# Editing a nanobody against a bacterial ClpS domain protein

Target, a bacterial protein containing a ClpS adaptor core domain: MNAIGIPELLERSAHQTQGAGRHRVVIHNNDTTSYEDVIMILIAATGCDTQEAVIETWEAHTFGQANVHFADVSECEDVALVISSIGVRTEVLPEWND

Starting nanobody: QVQLQESGGGLVQAGGSLRLSCAASGTIVSSLGFGWYRQAPGKERELVAGIFPDGFTIYADSVKSRFTISRDNAKNTVYLQMNSLKPEDTAVYYCAAGNSEEQDEGYWGQGTQVTVSS

Predicted structure:
Amino acid sequence: MNAIGIPELLERSAHQTQGAGRHRVVIHNNDTTSYEDVIMILIAATGCDTQEAVIETWEAHTFGQANVHFADVSECEDVALVISSIGVRTEVLPEWND
Amino acid sequence: QVQLQESGGGLVQAGGSLRLSCAASGTIVSSLGFGWYRQAPGKERELVAGIFPDGFTIYADSVKSRFTISRDNAKNTVYLQMNSLKPEDTAVYYCAAGNSEEQDEGYWGQGTQVTVSS
């Protein structure tokens, strides 16, 4: 317990619990937007490489949705705004919850 | 409802070839996208190859040019031709399928083991 007492340890645990609010951007299948446009907007919005964008596009088409970005809520909202600008339905959700 | 059954796995020497099959049965199989995933012990499942309902194909960089996904709609079967196999290709290979109307988890086979020895 070096110099850190019990109350300070509890405070750090609370911060880590609150910081577990990382978020994900989810895109949904869109039968009206071309694969190429979805791939392009994913790269532009998230900075991912072409392989990742192609896989995410295929997964959204095949399974109805795909996770395309993980970040804090503010960044995820910025990403979602860019992706939705071409008509792709997009959500910002908590990364995980149990 | 769709059921998927993989076959064709086994033990092969490095540099060899295998052809995996995924037989699909159930309703409206031709409208599905199909993919092959693999999972090595202690690793996350990864997409190896995918095929859209219209026949467009995608591949992970690690298998590009060595693996080919194809489908035979008359037999409701999807294939993964694996050439120039390497020990790092050792994994359980899973066939997966879905369409946008059946959200989230899709349909999955039980897997077939591929083991590549040096």
């Amino acid at each position: 317990m070096n110099a850190i007492g019990i109350p300070e340890l509890l405070e750090r645990s609370a911060h880590q619990t609150q910081g577990a609010g990382r978020h994900r951007v989810v895109i949904h299948n869109n039968d009206t937007t071309s694969y190429e446009d979805v791939i392009m907007i994913l790269i532009a919005a998230t900075g991912c490489d072409t392989q990742e964008a192609v896989i995410e596009t295929w997964e959204a088409h095949t399974f109805g949705q795909a996770n395309v970005h993980f970040a804090d809520v503010s960044e995820c909202e910025d990403v979602a705004l860019v992706i939705s600008s071409i008509g792709v339905r997009t959500e910002v959700l908590p990364e995980w919850n149990d | 409802q769709v059921q998927l059954q993989e076959s064709g796995g086994g033990l092969v020497q490095a540099g060899g070839s295998l052809r995996l099959s995924c037989a699909a049965s159930g309703t409206i199989v031709s409208s599905l996208g199909f993919g092959w995933y693999r999972q090595a012990p202690g690793k996350e499942r990864e997409l190896v190859a995918g095929i859209f309902p219209d026949g467009f194909t995608i591949y992970a960089d690690s298998v590009k040019s060595r693996f080919t996904i194809s489908r035979d709609n008359a037999k409701n079967t999807v294939y993964l031709q694996m050439n120039s196999l390497k020990p790092e290709d050792t994994a359980v290979y899973y066939c997966a399928a879905g369409n946008s109307e059946e959200q989230d988890e899709g349909y999955w086979g039980q897997g077939t083991q591929v083991t590549v020895s040096s």

The site is largely helical. Target Tyr35, Trp58, His61 and Phe63 offer aromatic surfaces, with polar groups such as Asn29 and Thr62 nearby. The binder meets it with framework residues and its CDR2 and CDR3 loops.

Every structure and binding effect here comes from a computational prediction, not a measurement. Numbering is sequential along each chain, and each trial edits the parent, the best binder so far.

## Trial 1

Q: Binder Ser100 in CDR3 rests against target Asn29 and hydrogen-bonds to it. Suppose Ser100→Asp is introduced. What happens to binding?

A: Probably little, by prediction, and the parent stays. Asp keeps the hydrogen bond but sits near the like charge of target Asp31, which may offset any benefit.

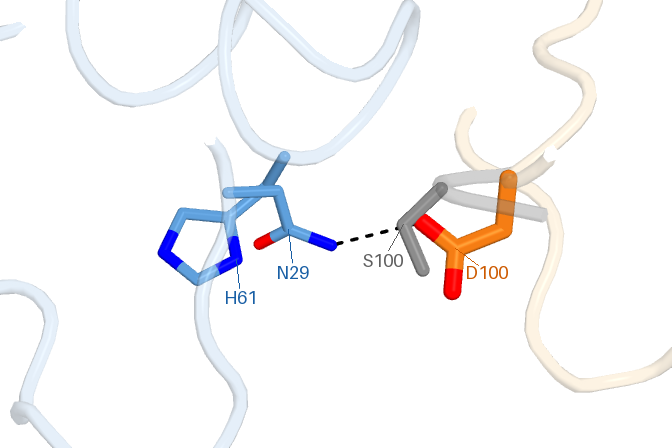
Ser100→Asp near target Asn29 and His61, with the old side chain gray, the new one orange and target residues blue. These views use one predicted model apiece and draw its polar contacts as dashes; the text counts only contacts that most of the models share.

## Trial 2

Q: Binder Gly98 in CDR3 grazes target Thr62 and Phe63. True or false: with Gly98→Ala, the design binds less well than the parent.

A: True, predicted binding is far worse. No reliable bound arrangement emerges, suggesting that even a methyl group crowds this spot, or that the backbone needs glycine's flexibility.

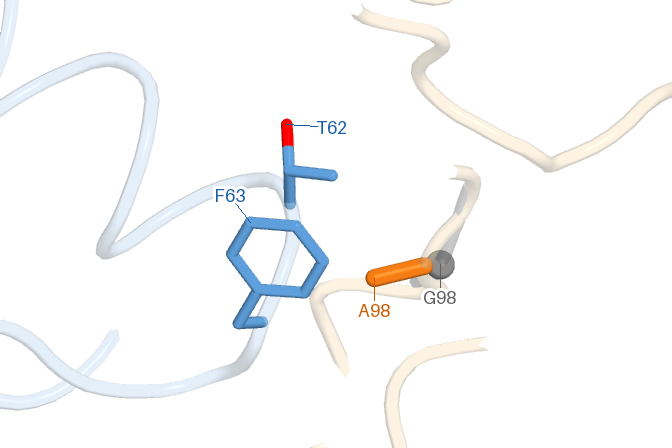
Gly98→Ala beside target Thr62 and Phe63.

## Trial 3

Q: Binder Phe52 in CDR2 lies against target Tyr35, Trp58 and His61. Is the binder worse after Phe52→Ile?

A: No, it is predicted to bind about the same, and the parent stays. Ile retains only the His61 contact, and binder Ile51 loses its backbone hydrogen bond to target Trp58. The contacts do not explain why these losses cost so little.

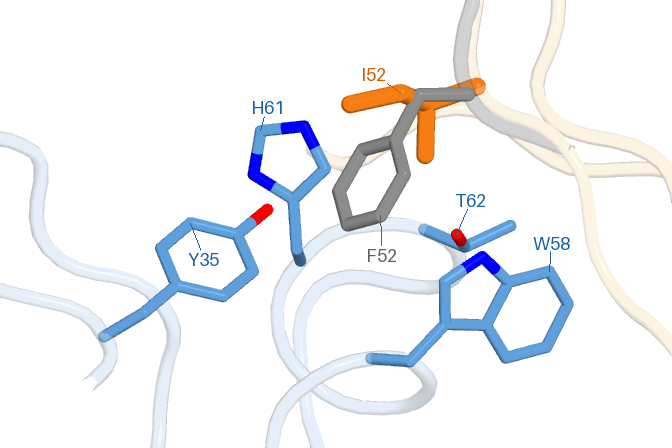
Phe52→Ile among target Tyr35, Trp58, His61 and Thr62.

## Trial 4

Q: Could Gly98→Asn, at the glycine skimming target Thr62 and Phe63, give a tighter hold?

A: No, the predicted hold is far looser, and the binder's placement becomes uncertain. A polar side chain fails as alanine does, pointing to space or backbone shape more than polarity.

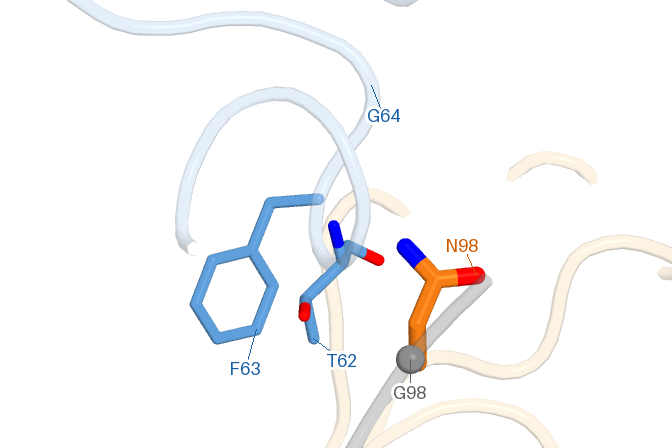
Gly98→Asn beside target Thr62, Phe63 and Gly64.

## Trial 5

Q: Binder Gly35 in CDR1 lightly contacts target Trp58, and Gly106 in CDR3 brushes target Phe63. At a best estimate, do Gly35→Lys and Gly106→Ser strengthen, weaken or preserve binding?

A: They weaken it greatly, by this prediction, leaving no dependable model of the complex. A long, charged lysine may fit poorly beside the tryptophan, but neither edit is tested alone.

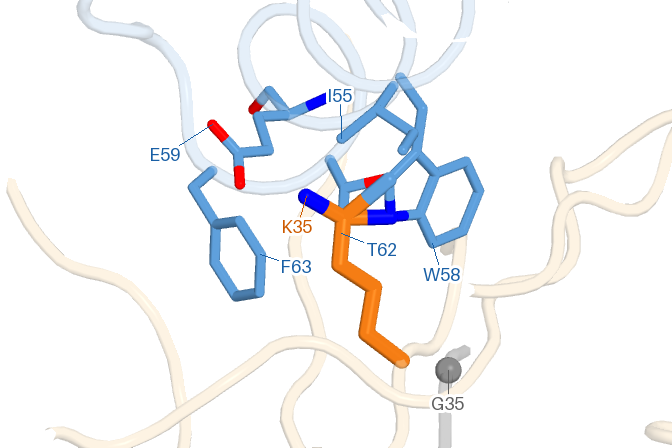
Gly35→Lys with target Ile55, Trp58, Glu59, Thr62 and Phe63.

## Trial 6

Q: Binder Gly50 in CDR2 just reaches target Trp58. Imagine a version differing from the parent only by Gly50→Tyr. How does its affinity compare?

A: Predicted affinity is much lower, with no clear docking position. The glycine probably leaves room for the target's indole ring, which a tyrosine would fill.

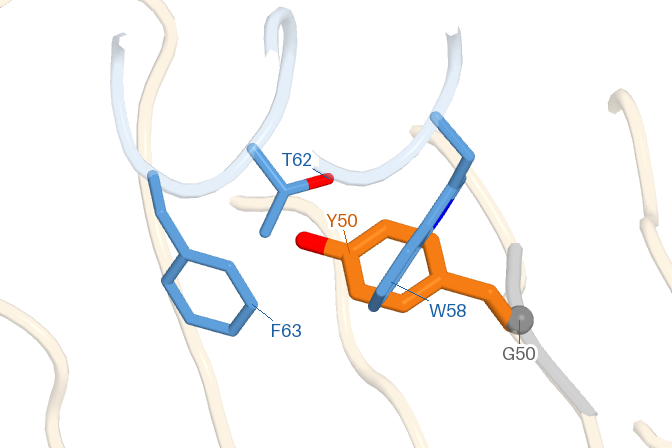
Gly50→Tyr near target Trp58, Thr62 and Phe63.

## Trial 7

Q: Binder Phe34 in CDR1 makes only glancing contact with target Trp58. Suppose Phe34→Leu is introduced. What happens to binding?

A: It is predicted to improve, and this design becomes the parent. Leu is just as marginal a contact, but the binder repositions and its Trp108 meets target Phe63. Hydrogen bonds from binder Asn99 to target Thr62 and binder Ser100 to target Asn29 disappear. The smaller hydrophobic residue may act indirectly, changing how the binder settles.

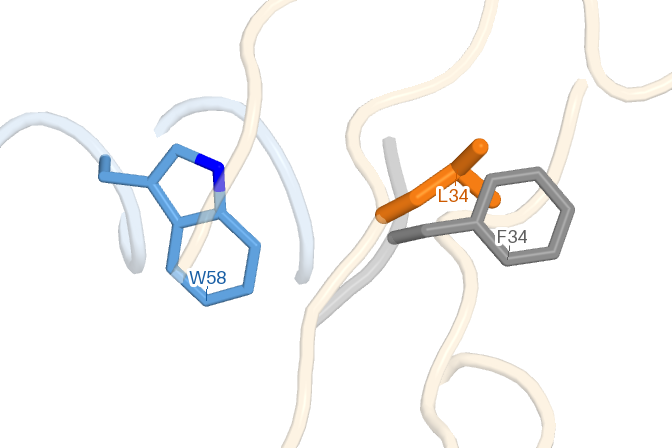
Phe34→Leu near target Trp58.

## Trial 8

Q: Binder Leu34 now grazes target Trp58. True or false: with Leu34→Tyr, the design binds less well than the parent.

A: True, by prediction, so leucine stays. The binder shifts, and Tyr still scarcely reaches the tryptophan. Both aromatic residues trail leucine, suggesting that a ring suits this position less well.

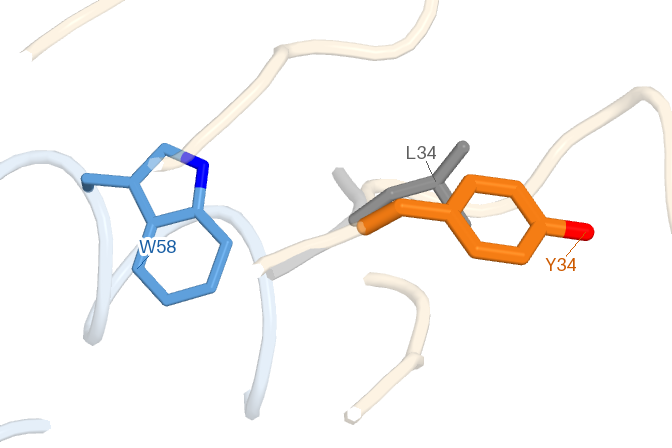
Leu34→Tyr near target Trp58.

## Trial 9

Q: In CDR2, binder Phe52 contacts target Tyr35, Trp58 and His61, while binder Tyr59 brushes target Gln51. Is the binder worse after Phe52→Asn and Tyr59→Leu?

A: Yes, predicted binding is worse. In a shifted complex, Asn52 meets target Thr62 and Leu59 has no consistent partner. Binder Phe56 gains target Tyr35, and binder Ser100 forms a backbone hydrogen bond with target Thr62. However, binder Tyr37 and Ile51 lose interactions with target Trp58, and binder Pro53 leaves target His61. Lost aromatic packing is a plausible cause, though the edits cannot be separated.

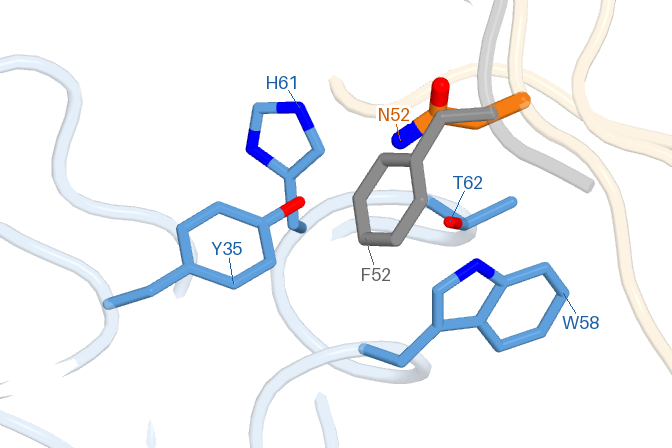
Phe52→Asn among target Tyr35, Trp58, His61 and Thr62.

## Trial 10

Q: Binder Phe52 still spans target Tyr35, Trp58 and His61. Could Phe52→Ile tighten the hold now that the parent carries Leu34?

A: No, the predicted hold is looser. Ile again keeps only His61, and binder Ile51 loses its hydrogen bond. This time the binder also shifts, and its Pro53 comes off target His61, which may explain why a previously tolerated edit now hurts.

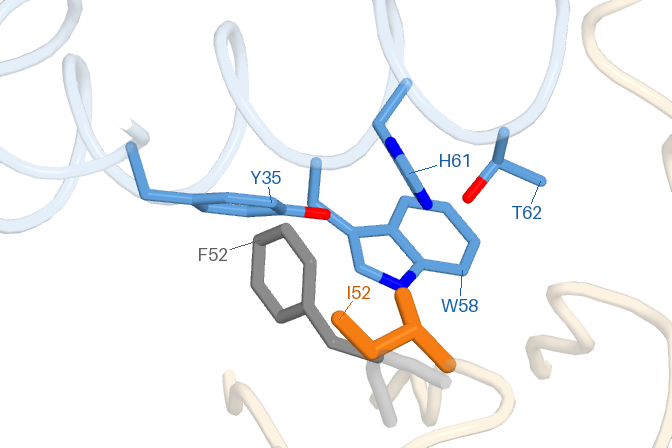
Phe52→Ile with target Tyr35, Trp58, His61 and Thr62.

## Trial 11

Q: Binder Gly33 in CDR1 skims target Trp58, His61 and Thr62, and binder Asp104 in CDR3 skims target Phe63 and Gln65. Do Gly33→Arg and Asp104→Tyr strengthen, weaken or preserve binding?

A: They weaken it sharply, by the computed estimate. Arg lies against target His61 and Thr62, and Tyr against target Gly64. But the binder moves, losing Pro53's packing and the backbone hydrogen bonds from its Ile51 and Asp61 to target Trp58 and Gln51. The added bulk may lever it out of place.

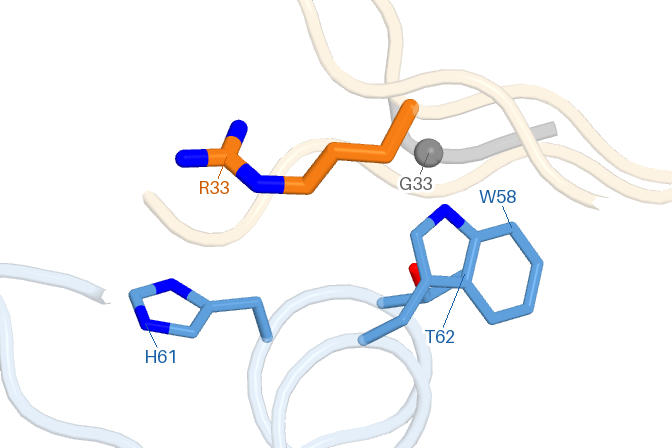
Gly33→Arg beside target Trp58, His61 and Thr62.

## Trial 12

Q: Binder Gly35 and Gly98 lightly touch target Trp58 and Thr62, respectively. Imagine the parent with just Gly35→Leu and Gly98→Tyr. How does its affinity compare?

A: Modelled affinity is far lower, and the binder cannot be placed reliably. This fits the earlier intolerance at position 98, although either edit could contribute.

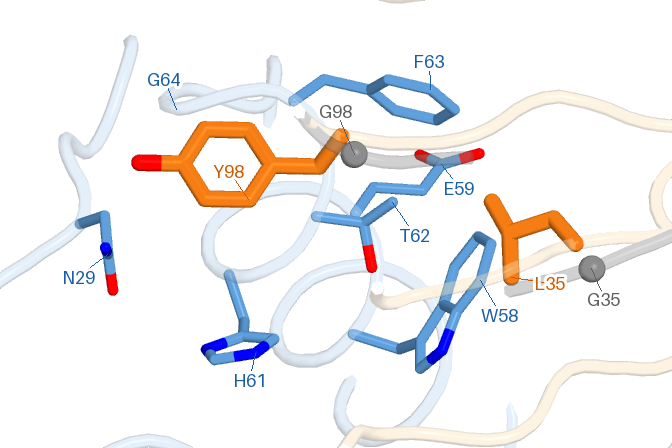
Gly35→Leu and Gly98→Tyr with target residues including Trp58, Thr62 and Phe63.

## Trial 13

Q: Binder Pro53 in CDR2 rests on target His61. Suppose Pro53→Arg is introduced. What happens to binding?

A: It is expected to improve, and the edit is carried forward. Arg keeps that contact and adds a backbone hydrogen bond to His61. As the binder shifts, its Phe52 reaches target Thr57, and its Asn99 and Ser100 bond backbone to backbone with target Thr62. Releasing proline's backbone constraint may matter more than adding charge.

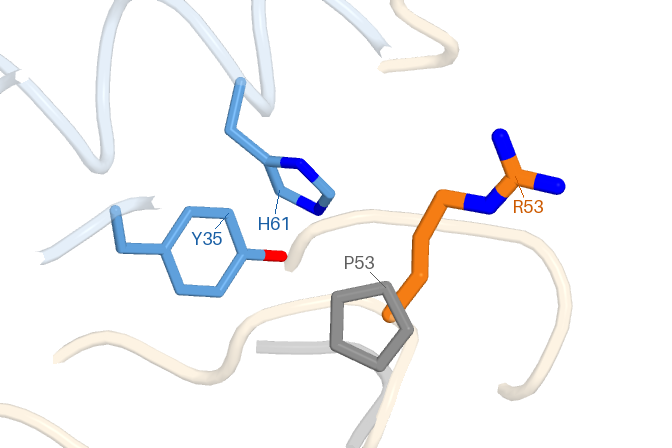
Pro53→Arg near target Tyr35 and His61.

## Trial 14

Q: Binder Phe56 in CDR2 has no stable target contact, while binder Ser100 hydrogen-bonds to the backbones of target His61 and Thr62. True or false: with Phe56→Leu and Ser100→Gly, the design binds less well than the parent.

A: False; predicted binding is better, and both edits are kept. Leu56 settles against target Tyr35. Gly100 retains the Thr62 bond and makes a backbone hydrogen bond to target Asn29. Binder Glu102 gains a hydrogen bond to target His28 and contact with target Gly64. New packing and a more pliable CDR3 could both help, but neither edit is isolated.

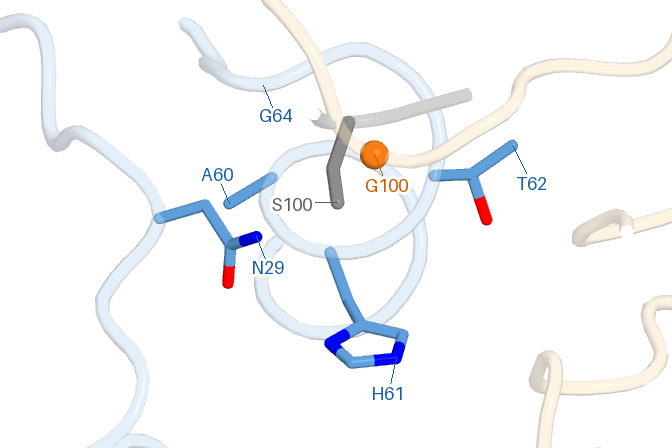
Ser100→Gly with target Asn29, Ala60, His61, Thr62 and Gly64.

## Trial 15

Q: Binder Ala97 in CDR3 makes slight contact with target Thr62 and Phe63. Is the binder worse after Ala97→Pro?

A: Yes, far worse by prediction, with no trustworthy bound structure. Proline removes a backbone hydrogen-bond donor and may distort the base of CDR3.

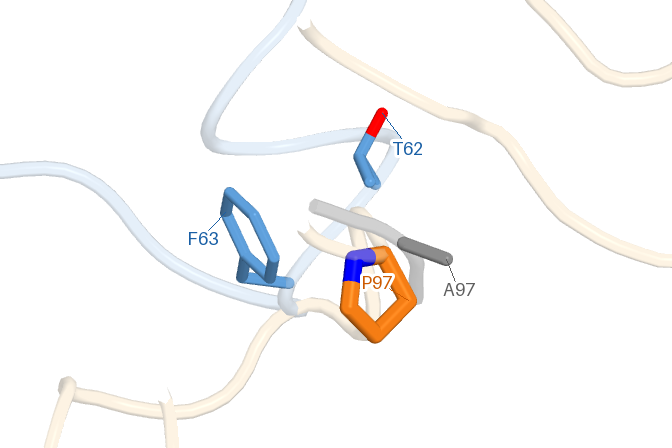
Ala97→Pro beside target Thr62 and Phe63.

## Trial 16

Q: Binder Phe52 now nestles among target Tyr35, Thr57, Trp58 and His61. Could Phe52→Lys give a tighter hold?

A: No, the computed hold is far looser, and the binding geometry is unresolved. A flexible, charged chain is probably a poor substitute for a ring in this aromatic patch.

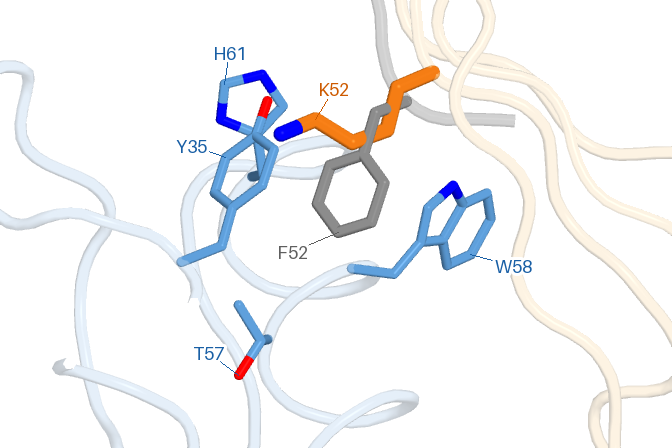
Phe52→Lys among target Tyr35, Thr57, Trp58 and His61.

## What this target wants

The best design carries Phe34→Leu, Pro53→Arg, Phe56→Leu and Ser100→Gly. It is predicted to bind far better than the start, with a confidently modelled interface.

Its sequence: QVQLQESGGGLVQAGGSLRLSCAASGTIVSSLGLGWYRQAPGKERELVAGIFRDGLTIYADSVKSRFTISRDNAKNTVYLQMNSLKPEDTAVYYCAAGNGEEQDEGYWGQGTQVTVSS

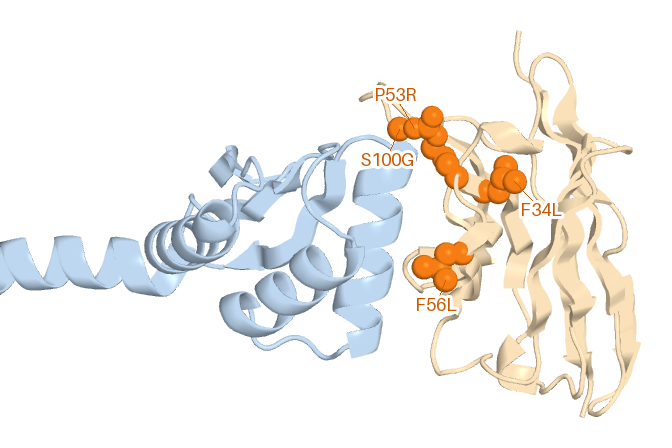
The final complex, with the target pale blue, the binder pale orange and the changed side chains as orange spheres.

The predictions favor hydrophobic cover for target Trp58, supplied by binder Tyr37, Leu47, Phe52 and Ile58. Phenylalanine is the most dependable residue tried at 52. Nearby, binder Arg53 rests on target His61, while binder Asp54 and Leu56 meet target Tyr35. At binder position 34, leucine is favored over the aromatics tried.

Polar contacts surround this core. Binder Tyr37 hydrogen-bonds to target Glu59, and binder Asp61 to target Gln51. In CDR3, Asn99 and Gly100 pair their backbones with target Thr62, while the acidic Glu102 bonds to target His28 and forms a salt bridge with target Arg89.

The predictions also favor keeping binder Gly50 and Gly98, and probably Gly33 and Gly35, though those two are changed only in paired edits. They disfavor proline at 97 and lysine at 52. On this target, a glycine that makes little contact may be providing the room the interface needs.